The target was a TonB C-terminal domain-containing protein from Gammaproteobacteria: MDNYLSRLHRHLSEHFKYPRRAKRRNIEGTPVVEFELDRNGKLISSNLSGSSDERLLDEAALAFIKESEPMPPVPDSMKGDRFSYTIPIRYELK

The starting antibody Fv, numbered sequentially along its heavy (H:) and light (L:) chains: VH: EVQLVESGGGLVKPGGSLKLSCAASGFTISKHQLSWVRQSPEKRLEWVATIRRTDDESYYPDSVKGRFTISRDNAKNTLYLQMSSLRSDDTAIYYCTRTKKKKRAFLYWGQGTILTVSS VL: DIVVTQSPKFMSTSAGDRVSITCKARQDLYDFPNWYQQKPGQSPKLLIYRATNRATGVPDRFTGSGSGTDFTLTISSVQSEDVADYFCQQDLQDPLTFGAGTKLELK

In silico complex, binder last:
């Protein structure tokens, strides 16, 4: 696993918010978002690649990825102009 | 006891249509995510449709998208798969499944119904 | 599409043996592999979900392990009733995909 993916997960965890409506209703799930970044961490595209079976959480996960922009810049050691990631977004209550 | 009983399979010519049914008992289908999974004569398993619990949004692989429609009738506690533009490679045993809560693992399976698409 | 690759395709073993079946992908599956057993003439049965969790009623001899791209189903002491086909499946992203299967037989 590369160091950038770890930085990306950390960045996303720092921006993570549980939707208030979902938390009040004890709604849990793990939507999966596929997204693409440029080298500057700017979001090129995103889509829901795995539904949580909860529309509220599916919508929240897509919004969360967009609201976490900008992502950390991709290091020069990683080649290419576009970087794709598939990230499960775990909405789990304690 | 959770049971899923598929019916409606048969022999269909290429280009034909057929609607499969899955009668559920021991649980209320409106409270669960439901799917269809098929198994080819070569025993390959393929997911073909899922219906989301909260709003009945449906999901398909490209192999069947536009040709298959998953739906349910909550009053009859029955899941359906409407199939059209059938091809020989749609020949399979079709299983109705209930997924594990909050996951997409297939927890309960029916016994299956056989679709054969042949000239 | 996520391709999951199982090995071996076929396994012949003796009762009481320890066997392992592998499931590999080209990308991180996190903990999203599931494992199924299909006995002759029966529908598939969920054995393991989220890589390591036994479904209700699955004997302790079945263990799921692995992370990242490499996952394993281990049967610690094969019993005669374990003669079956075994499938891995990823539920990380659509389309949900299965491995080609592993047939387990007893000598």
């Amino acid at each position: 696993m590369d160091n950038y993916l770890s930085r990306l997960h950390r960045h996303l965890s720092e921006h993570f918010k549980y939707p208030r409506r979902a938390k009040r209703r004890n709604i849990e799930g793990t939507p999966v978002v596929e997204f693409e970044l440029d080298r500057n961490g700017k979001l090129i595209s995103s889509n829901l690649s795995g539904s949580s079976d909860e529309r509220l959480l599916d919508e929240a996960a897509l919004a969360f990825i967009k609201e976490s922009e900008p992502m950390p810049p991709v290091p020069d050691s990683m080649k290419g102009d576009r970087f794709s990631y598939t990230i499960p977004i775990r909405y789990e209550l304690k | 006891e959770v049971q899923l009983v598929e019916s409606g399979g048969g022999l269909v010519k290429p280009g034909g249509s057929l609607k499969l049914s899955c009668a559920a008992s021991g649980f209320t289908i409106s409270k669960h995510q439901l799917s269809w999974v098929r198994q080819s004569p070569e025993k390959r398993l393929e997911w073909v449709a899922t219906i989301r619990r909260t709003d009945d949004e449906s999901y398909y692989p490209d192999s069947v998208k536009g040709r298959f429609t998953i739906s349910r009738d909550n009053a009859k506690n029955t899941l359906y798969l409407q199939m059209s533009s059938l091809r020989s490679d749609d020949t399979a045993i079709y299983y109705c499944t209930r997924t594990k809560k909050k996951k997409r693992a297939f927890l309960y399976w029916g016994q299956g119904t056989i679709l054969t698409v042949s000239s | 599409d996520i391709v999951v690759t199982q090995s071996p395709k076929f396994m012949s073993t003796s009762a009481g043996d320890r066997v392992s079946i592998t499931c590999k992908a080209r990308q991180d599956l996190y903990d999203f592999p599931n494992w199924y057993q299909q006995k002759p003439g029966q529908s598939p049965k969920l054995l393991i979900y989220r890589a390591t969790n036994r479904a209700t009623g699955v004997p302790d001899r079945f263990t799921g392990s692995g992370s990242g791209t490499d996952f394993t189903l281990t049967i610690s002491s094969v019993q005669s009733e374990d003669v079956a086909d075994y499938f891995c499946q990823q539920d990380l992203q659509d389309p949900l995909t299965f491995g080609a299967g592993t047939k387990l037989e007893l000598k």

All structures and binding outcomes here came from computation, not from experiment.

## Variant 1: CDR-H1 and CDR-L1

H:Q33N shortened a glutamine that lay against target Asp53, and L:F32W enlarged a ring resting on target Pro88. Predicted affinity fell sharply, and the antibody could not be placed reliably. Lost reach or added bulk may have been responsible, but the mutations were not tested apart.

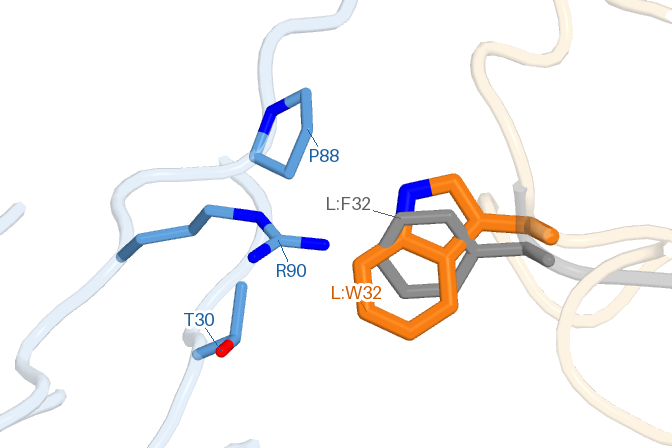
L:F32W near target Thr30, Pro88 and Arg90, with the old side chain gray, the new one orange and target residues blue. In every panel, a dashed line is a polar contact in that particular model; the text follows the consensus of the predictions, so the two can differ.

## Variant 2: Ion-pairing residues

H:R52Y removed an arginine that touched target Asp53 and Arg55 and formed a salt bridge with Asp58. L:D31E lengthened the acid paired with target Arg90. By the model, this variant was far less likely to bind, and its position was uncertain. Losing the Asp58 bridge may have outweighed any relief from repulsion by Arg55.

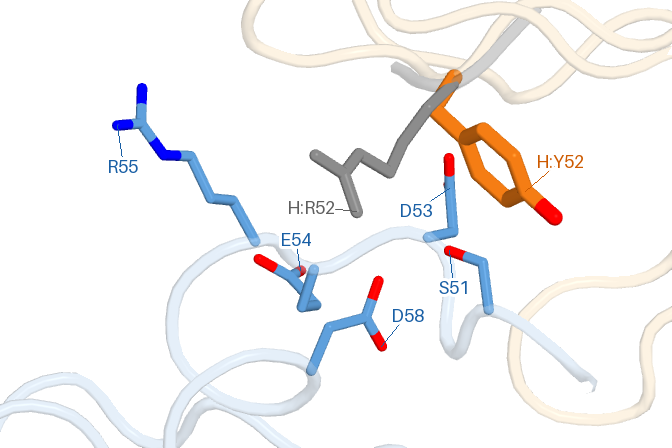
H:R52Y laid onto the parent's pose, near target Asp53, Arg55 and Asp58.

## Variant 3: Heavy positions 33 and 104

H:Q33R put a positive charge where glutamine had touched target Asp53, while H:R104K replaced an arginine lying against target Gly50. Predicted affinity rose, and this variant became the parent.

H:Arg33 formed a salt bridge with Asp53, and H:Lys104 hydrogen-bonded to the backbone of target Ser51. Nearby, H:Arg53 gave up its bonds to Asp53, while H:Thr54 gained one to that residue's backbone. Matching the acid with a well-placed base plausibly helped, though either mutation could have contributed.

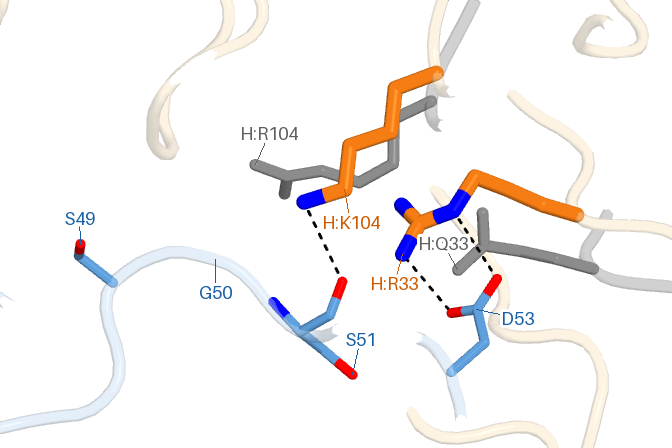
H:Q33R and H:R104K with target Gly50, Ser51 and Asp53.

## Variant 4: A charge and a hydroxyl

H:D55S removed a salt bridge to target Arg55. L:Y30F took the hydroxyl from a tyrosine that nestled against target His9 and Pro88 and hydrogen-bonded to His9 and the Thr86 backbone. The model judged binding less likely.

H:Ser55 made no lasting contact and L:Phe30 kept only Pro88, while CDR-L3 lost contacts with Pro88 and Thr86. Phenylalanine's side chain cannot make tyrosine's hydrogen bonds, a plausible cause.

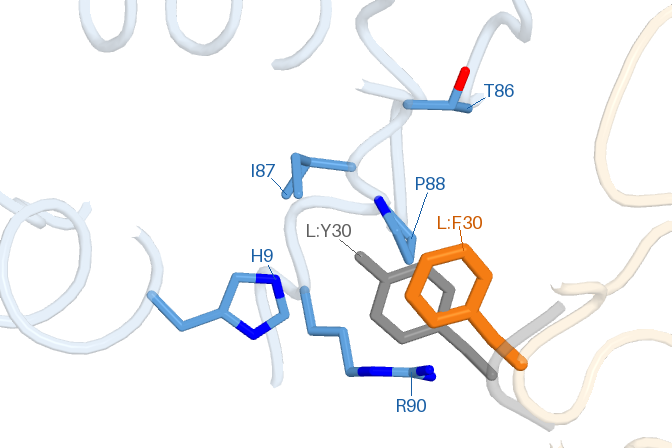
L:Y30F beside target His9, Thr86 and Pro88.

## Variant 5: Proline and lysine

H:D55P replaced the partner of target Arg55, and L:Y30K exchanged the ring on target His9 and Pro88 for a flexible, charged chain. Predicted affinity dropped steeply, with no dependable arrangement of the complex. Proline may have strained CDR-H2, and lysine probably made a poor substitute for a flat ring.

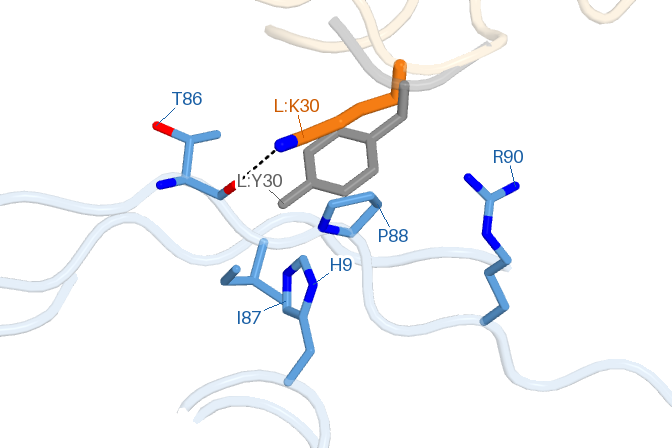
L:Y30K near target His9, Pro88 and Arg90.

## Variant 6: Heavy positions 29 and 55

H:I29V trimmed a CDR-H1 residue with no stable target contact, and H:D55S again removed the bridge to target Arg55. Predicted affinity was about unchanged, so the parent stayed. Neither new residue engaged the target. The bridge therefore seemed dispensable, pointing to L:Y30F as the likelier cause of the decline in variant 4.

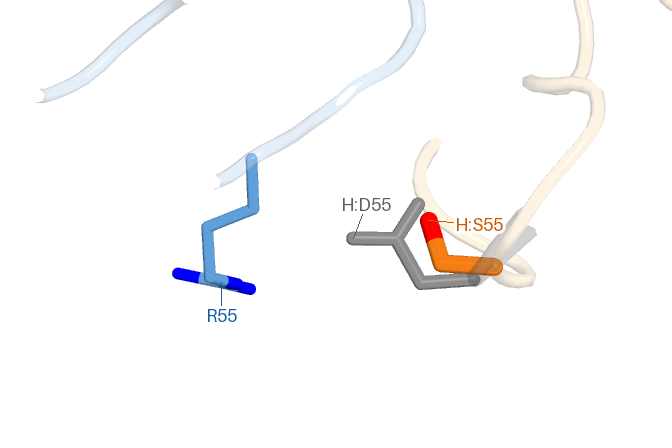
H:D55S beside target Arg55.

## Variant 7: Phenylalanine and histidine

H:T54F replaced the threonine bonded to the target Asp53 backbone, and L:Y30H shrank the ring contacting target His9, Thr86 and Pro88. This variant was less likely to bind, by the model.

H:Phe54 spread across target Asp53, Glu54 and Arg55. L:His30 retained Thr86 and Pro88 but lost His9, and L:Phe32 parted from target Arg90. The added packing apparently did not make up for what was lost.

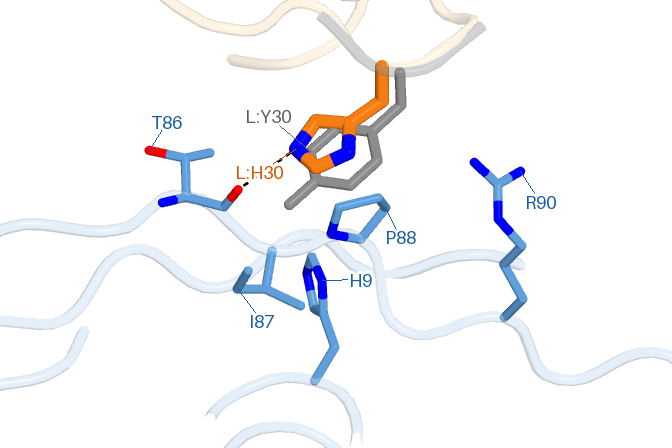
L:Y30H with target His9, Thr86 and Pro88.

## Variant 8: Tyrosine and glycine

H:R53Y removed the charge paired with target Glu54, while L:Y30G deleted the side chain resting on target His9 and Pro88. A large fall in predicted affinity followed, leaving no trustworthy contacts to inspect. Glycine probably left a gap and loosened CDR-L1.

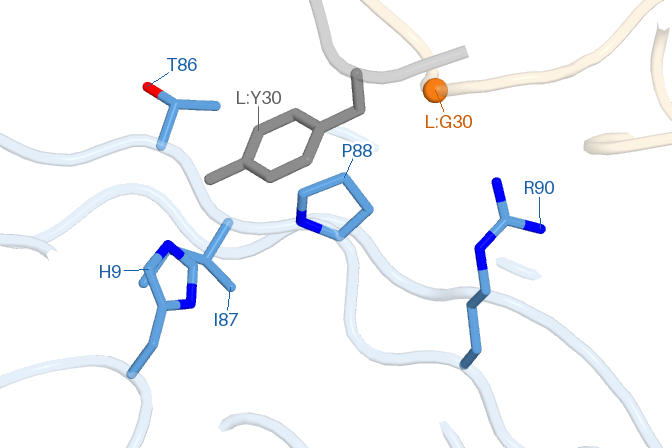
L:Y30G near target His9, Thr86 and Pro88.

## Variant 9: Threonine and methionine

H:D55T neutralized the acid facing target Arg55, and L:Y30M replaced the tyrosine on target His9 and Pro88. The model rated binding far less likely and found no convincing placement. Methionine is hydrophobic but has neither ring nor hydroxyl, suggesting that hydrophobicity alone was insufficient here.

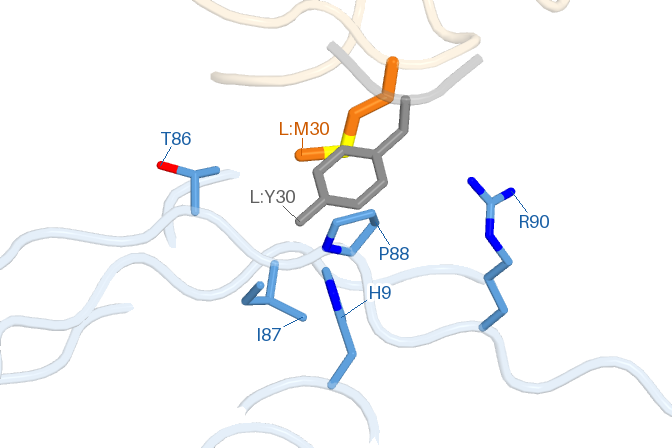
L:Y30M beside target His9, Thr86 and Pro88.

## Variant 10: Serine and arginine

H:T54S took a methyl group from the residue bonded to the target Asp53 backbone. L:Y30R put a cation where tyrosine met target His9 and Pro88. Predicted affinity fell heavily, and the complex was poorly defined. Arginine was the more drastic change and may have been repelled by nearby target Arg90.

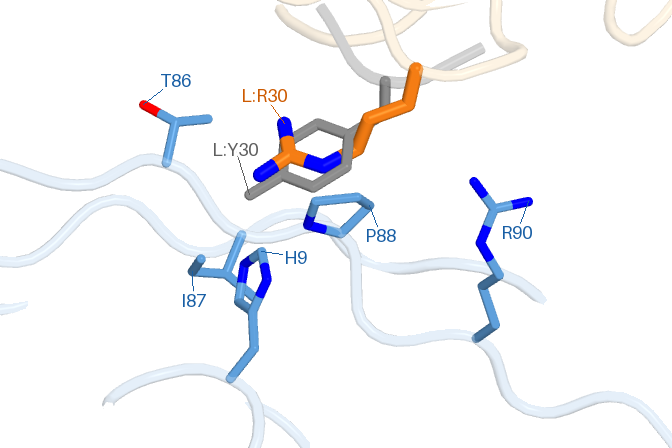
L:Y30R near target His9, Pro88 and Arg90.

## Variant 11: Neighbors in CDR-H2

H:R53N removed the salt bridge to target Glu54, and H:T54S again altered the partner of the target Asp53 backbone. Predicted affinity held roughly level, and the parent was retained.

H:Asn53 only grazed Asp53, while the hydroxyl-bearing H:Ser54 preserved the hydrogen bond. The Glu54 bridge thus appeared optional, and the tolerance of serine implicated L:Y30R in variant 10.

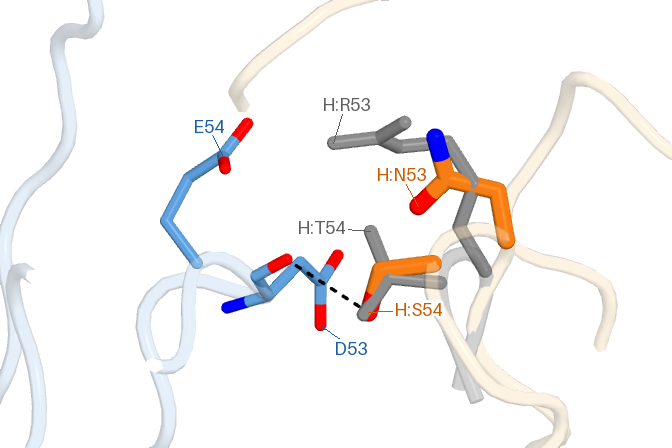
H:R53N and H:T54S with target Asp53 and Glu54.

## Variant 12: Light positions 31 and 95

L:D31E extended the acid paired with target Arg90, and L:P95R replaced a CDR-L3 proline that had no lasting target contact. By the model, binding became more likely, and both mutations were carried forward.

L:Glu31 kept the bridge, and L:Arg95 made no steady contact. Its neighbor L:Asp94, however, gained contact with target Gly50 and a hydrogen bond to the Ser51 backbone. H:Arg52 shifted from target Asp53 to Ser51, while H:Thr54 and L:Tyr30 lost their bonds to the target backbone. Removing proline may have let CDR-L3 settle closer, though its effect was not isolated.

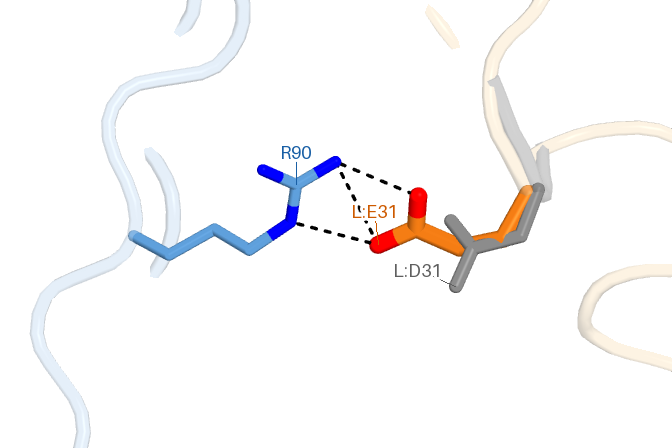
L:D31E beside target Arg90.

## Variant 13: Heavy positions 33 and 59

H:R33F replaced the arginine that now engaged target Asp53 and the Ser51 backbone. H:Y59F changed a CDR-H2 residue with no persistent contact in this parent. Predicted affinity plunged, and no reliable orientation emerged. Phenylalanine offers neither charge nor a side-chain hydrogen bond, making H:R33F the likelier cause.

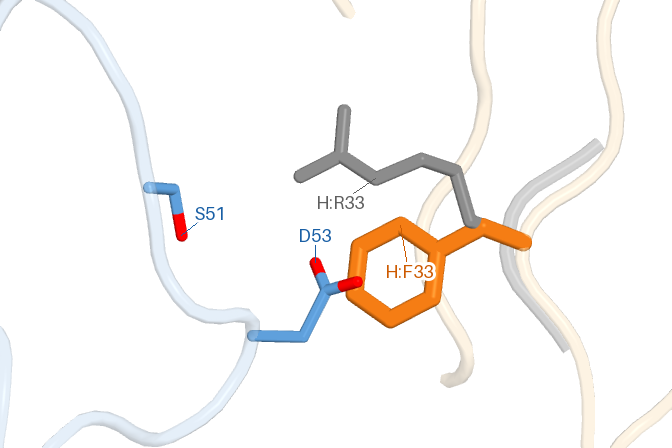
H:R33F laid onto the parent's pose, near target Ser51 and Asp53.

## Variant 14: CDR-L2 and CDR-L3

L:R50S removed a positive charge close to target Arg90, and L:Q93V replaced a glutamine touching target Ser49 and Thr86. The model found this variant more likely to bind, and it became the parent.

L:Ser50 made no stable contact, and L:Val93 touched only Ser49. With no new contacts to explain the gain, reduced repulsion was a reasonable inference, although valine may also have helped.

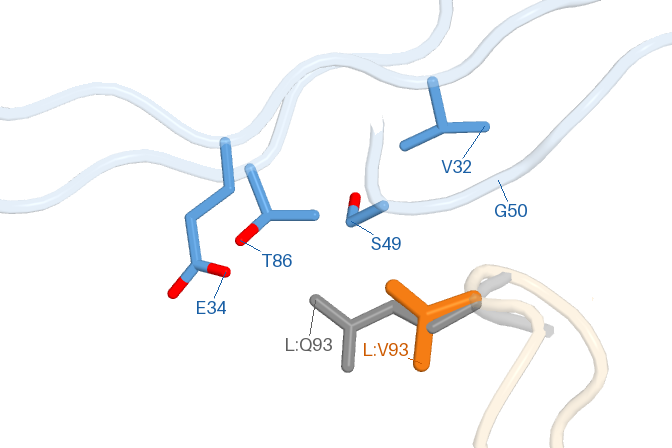
L:Q93V with target Val32, Ser49 and Thr86.

## Variant 15: Asparagine and phenylalanine

H:K31N changed a CDR-H1 lysine with no steady target partner, and L:Y30F removed the hydroxyl from the ring on target His9 and Pro88. Predicted affinity fell far below the parent's.

H:Asn31 found no partner either. L:Phe30 still touched His9 and Pro88, and its backbone bonded to target Arg90, but the His9 hydrogen bond vanished. So did the bridges from H:Asp55 to target Arg55 and from L:Glu31 to Arg90. As in variant 4, the hydroxyl seemed important, though H:K31N could not be cleared.

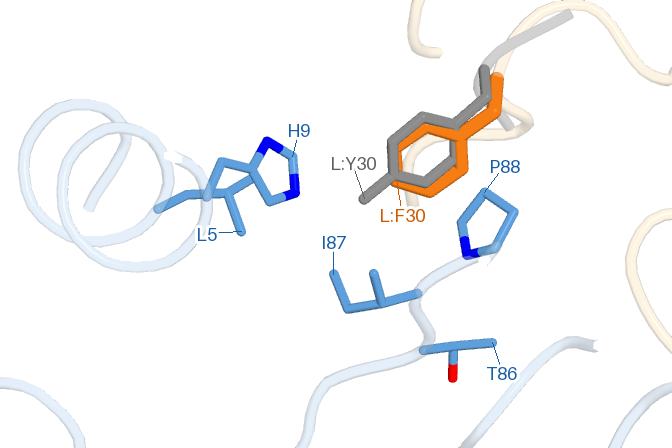
L:Y30F near target Leu5, His9 and Pro88.

## Variant 16: Heavy-chain arginines

H:R33L removed the arginine engaging target Ser51 and Asp53, and H:R53S removed the one engaging Glu54 and the Asp53 backbone. Binding was much less likely by the model, which gave no credible placement. The acidic loop probably lacked enough countercharge, and since H:Arg53 had been replaceable in variant 11, suspicion fell mainly on H:R33L.

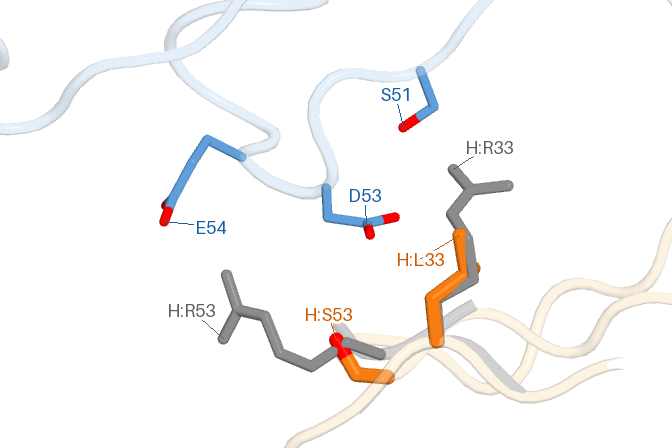
H:R33L and H:R53S laid onto the parent's pose, near target Ser51, Asp53 and Glu54.

## What the predictions favored

Variant 14 was best overall, with predicted affinity far above the start. It carried H:Q33R, H:R104K, L:D31E, L:R50S, L:Q93V and L:P95R.

Final sequence: VH: EVQLVESGGGLVKPGGSLKLSCAASGFTISKHRLSWVRQSPEKRLEWVATIRRTDDESYYPDSVKGRFTISRDNAKNTLYLQMSSLRSDDTAIYYCTRTKKKKKAFLYWGQGTILTVSS VL: DIVVTQSPKFMSTSAGDRVSITCKARQDLYEFPNWYQQKPGQSPKLLIYSATNRATGVPDRFTGSGSGTDFTLTISSVQSEDVADYFCQQDLVDRLTFGAGTKLELK

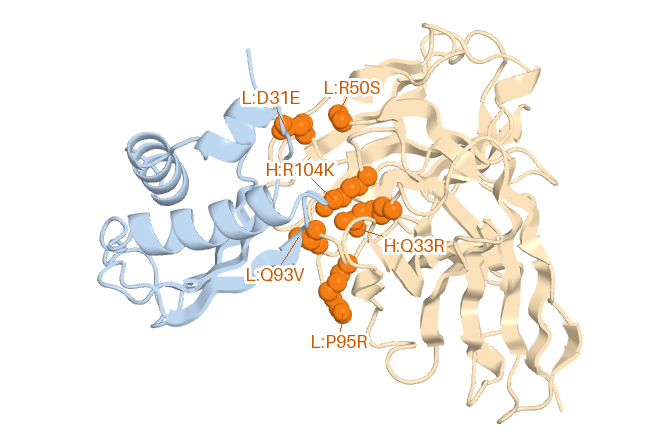
The final complex, with the target pale blue, the binder pale orange and side chains differing from the start as orange spheres.

The predictions favored positive side chains facing the target's acids: H:Arg33 at Asp53, H:Arg52 at Asp58 and the untested H:Lys102 at Glu28. Near target Arg90 they favored an acid, L:Glu31, with a neutral residue at light position 50. Target Ser49 to Ser51 offered backbone hydrogen bonds, taken up by H:Arg33, H:Lys104 and L:Asp94.

Around target Pro88, the preferred surface was aromatic and hydrophobic, built from L:Tyr30, L:Phe32 and L:Leu92, with the tyrosine also hydrogen-bonded to target His9. Every variant replacing that tyrosine lowered predicted affinity, although each carried a second mutation. The salt bridges from H:Arg53 and H:Asp55 seemed more negotiable. By the model, the changes to avoid were replacing L:Tyr30, putting a hydrophobic residue at heavy position 33 and, probably, bringing positive charge near target Arg90.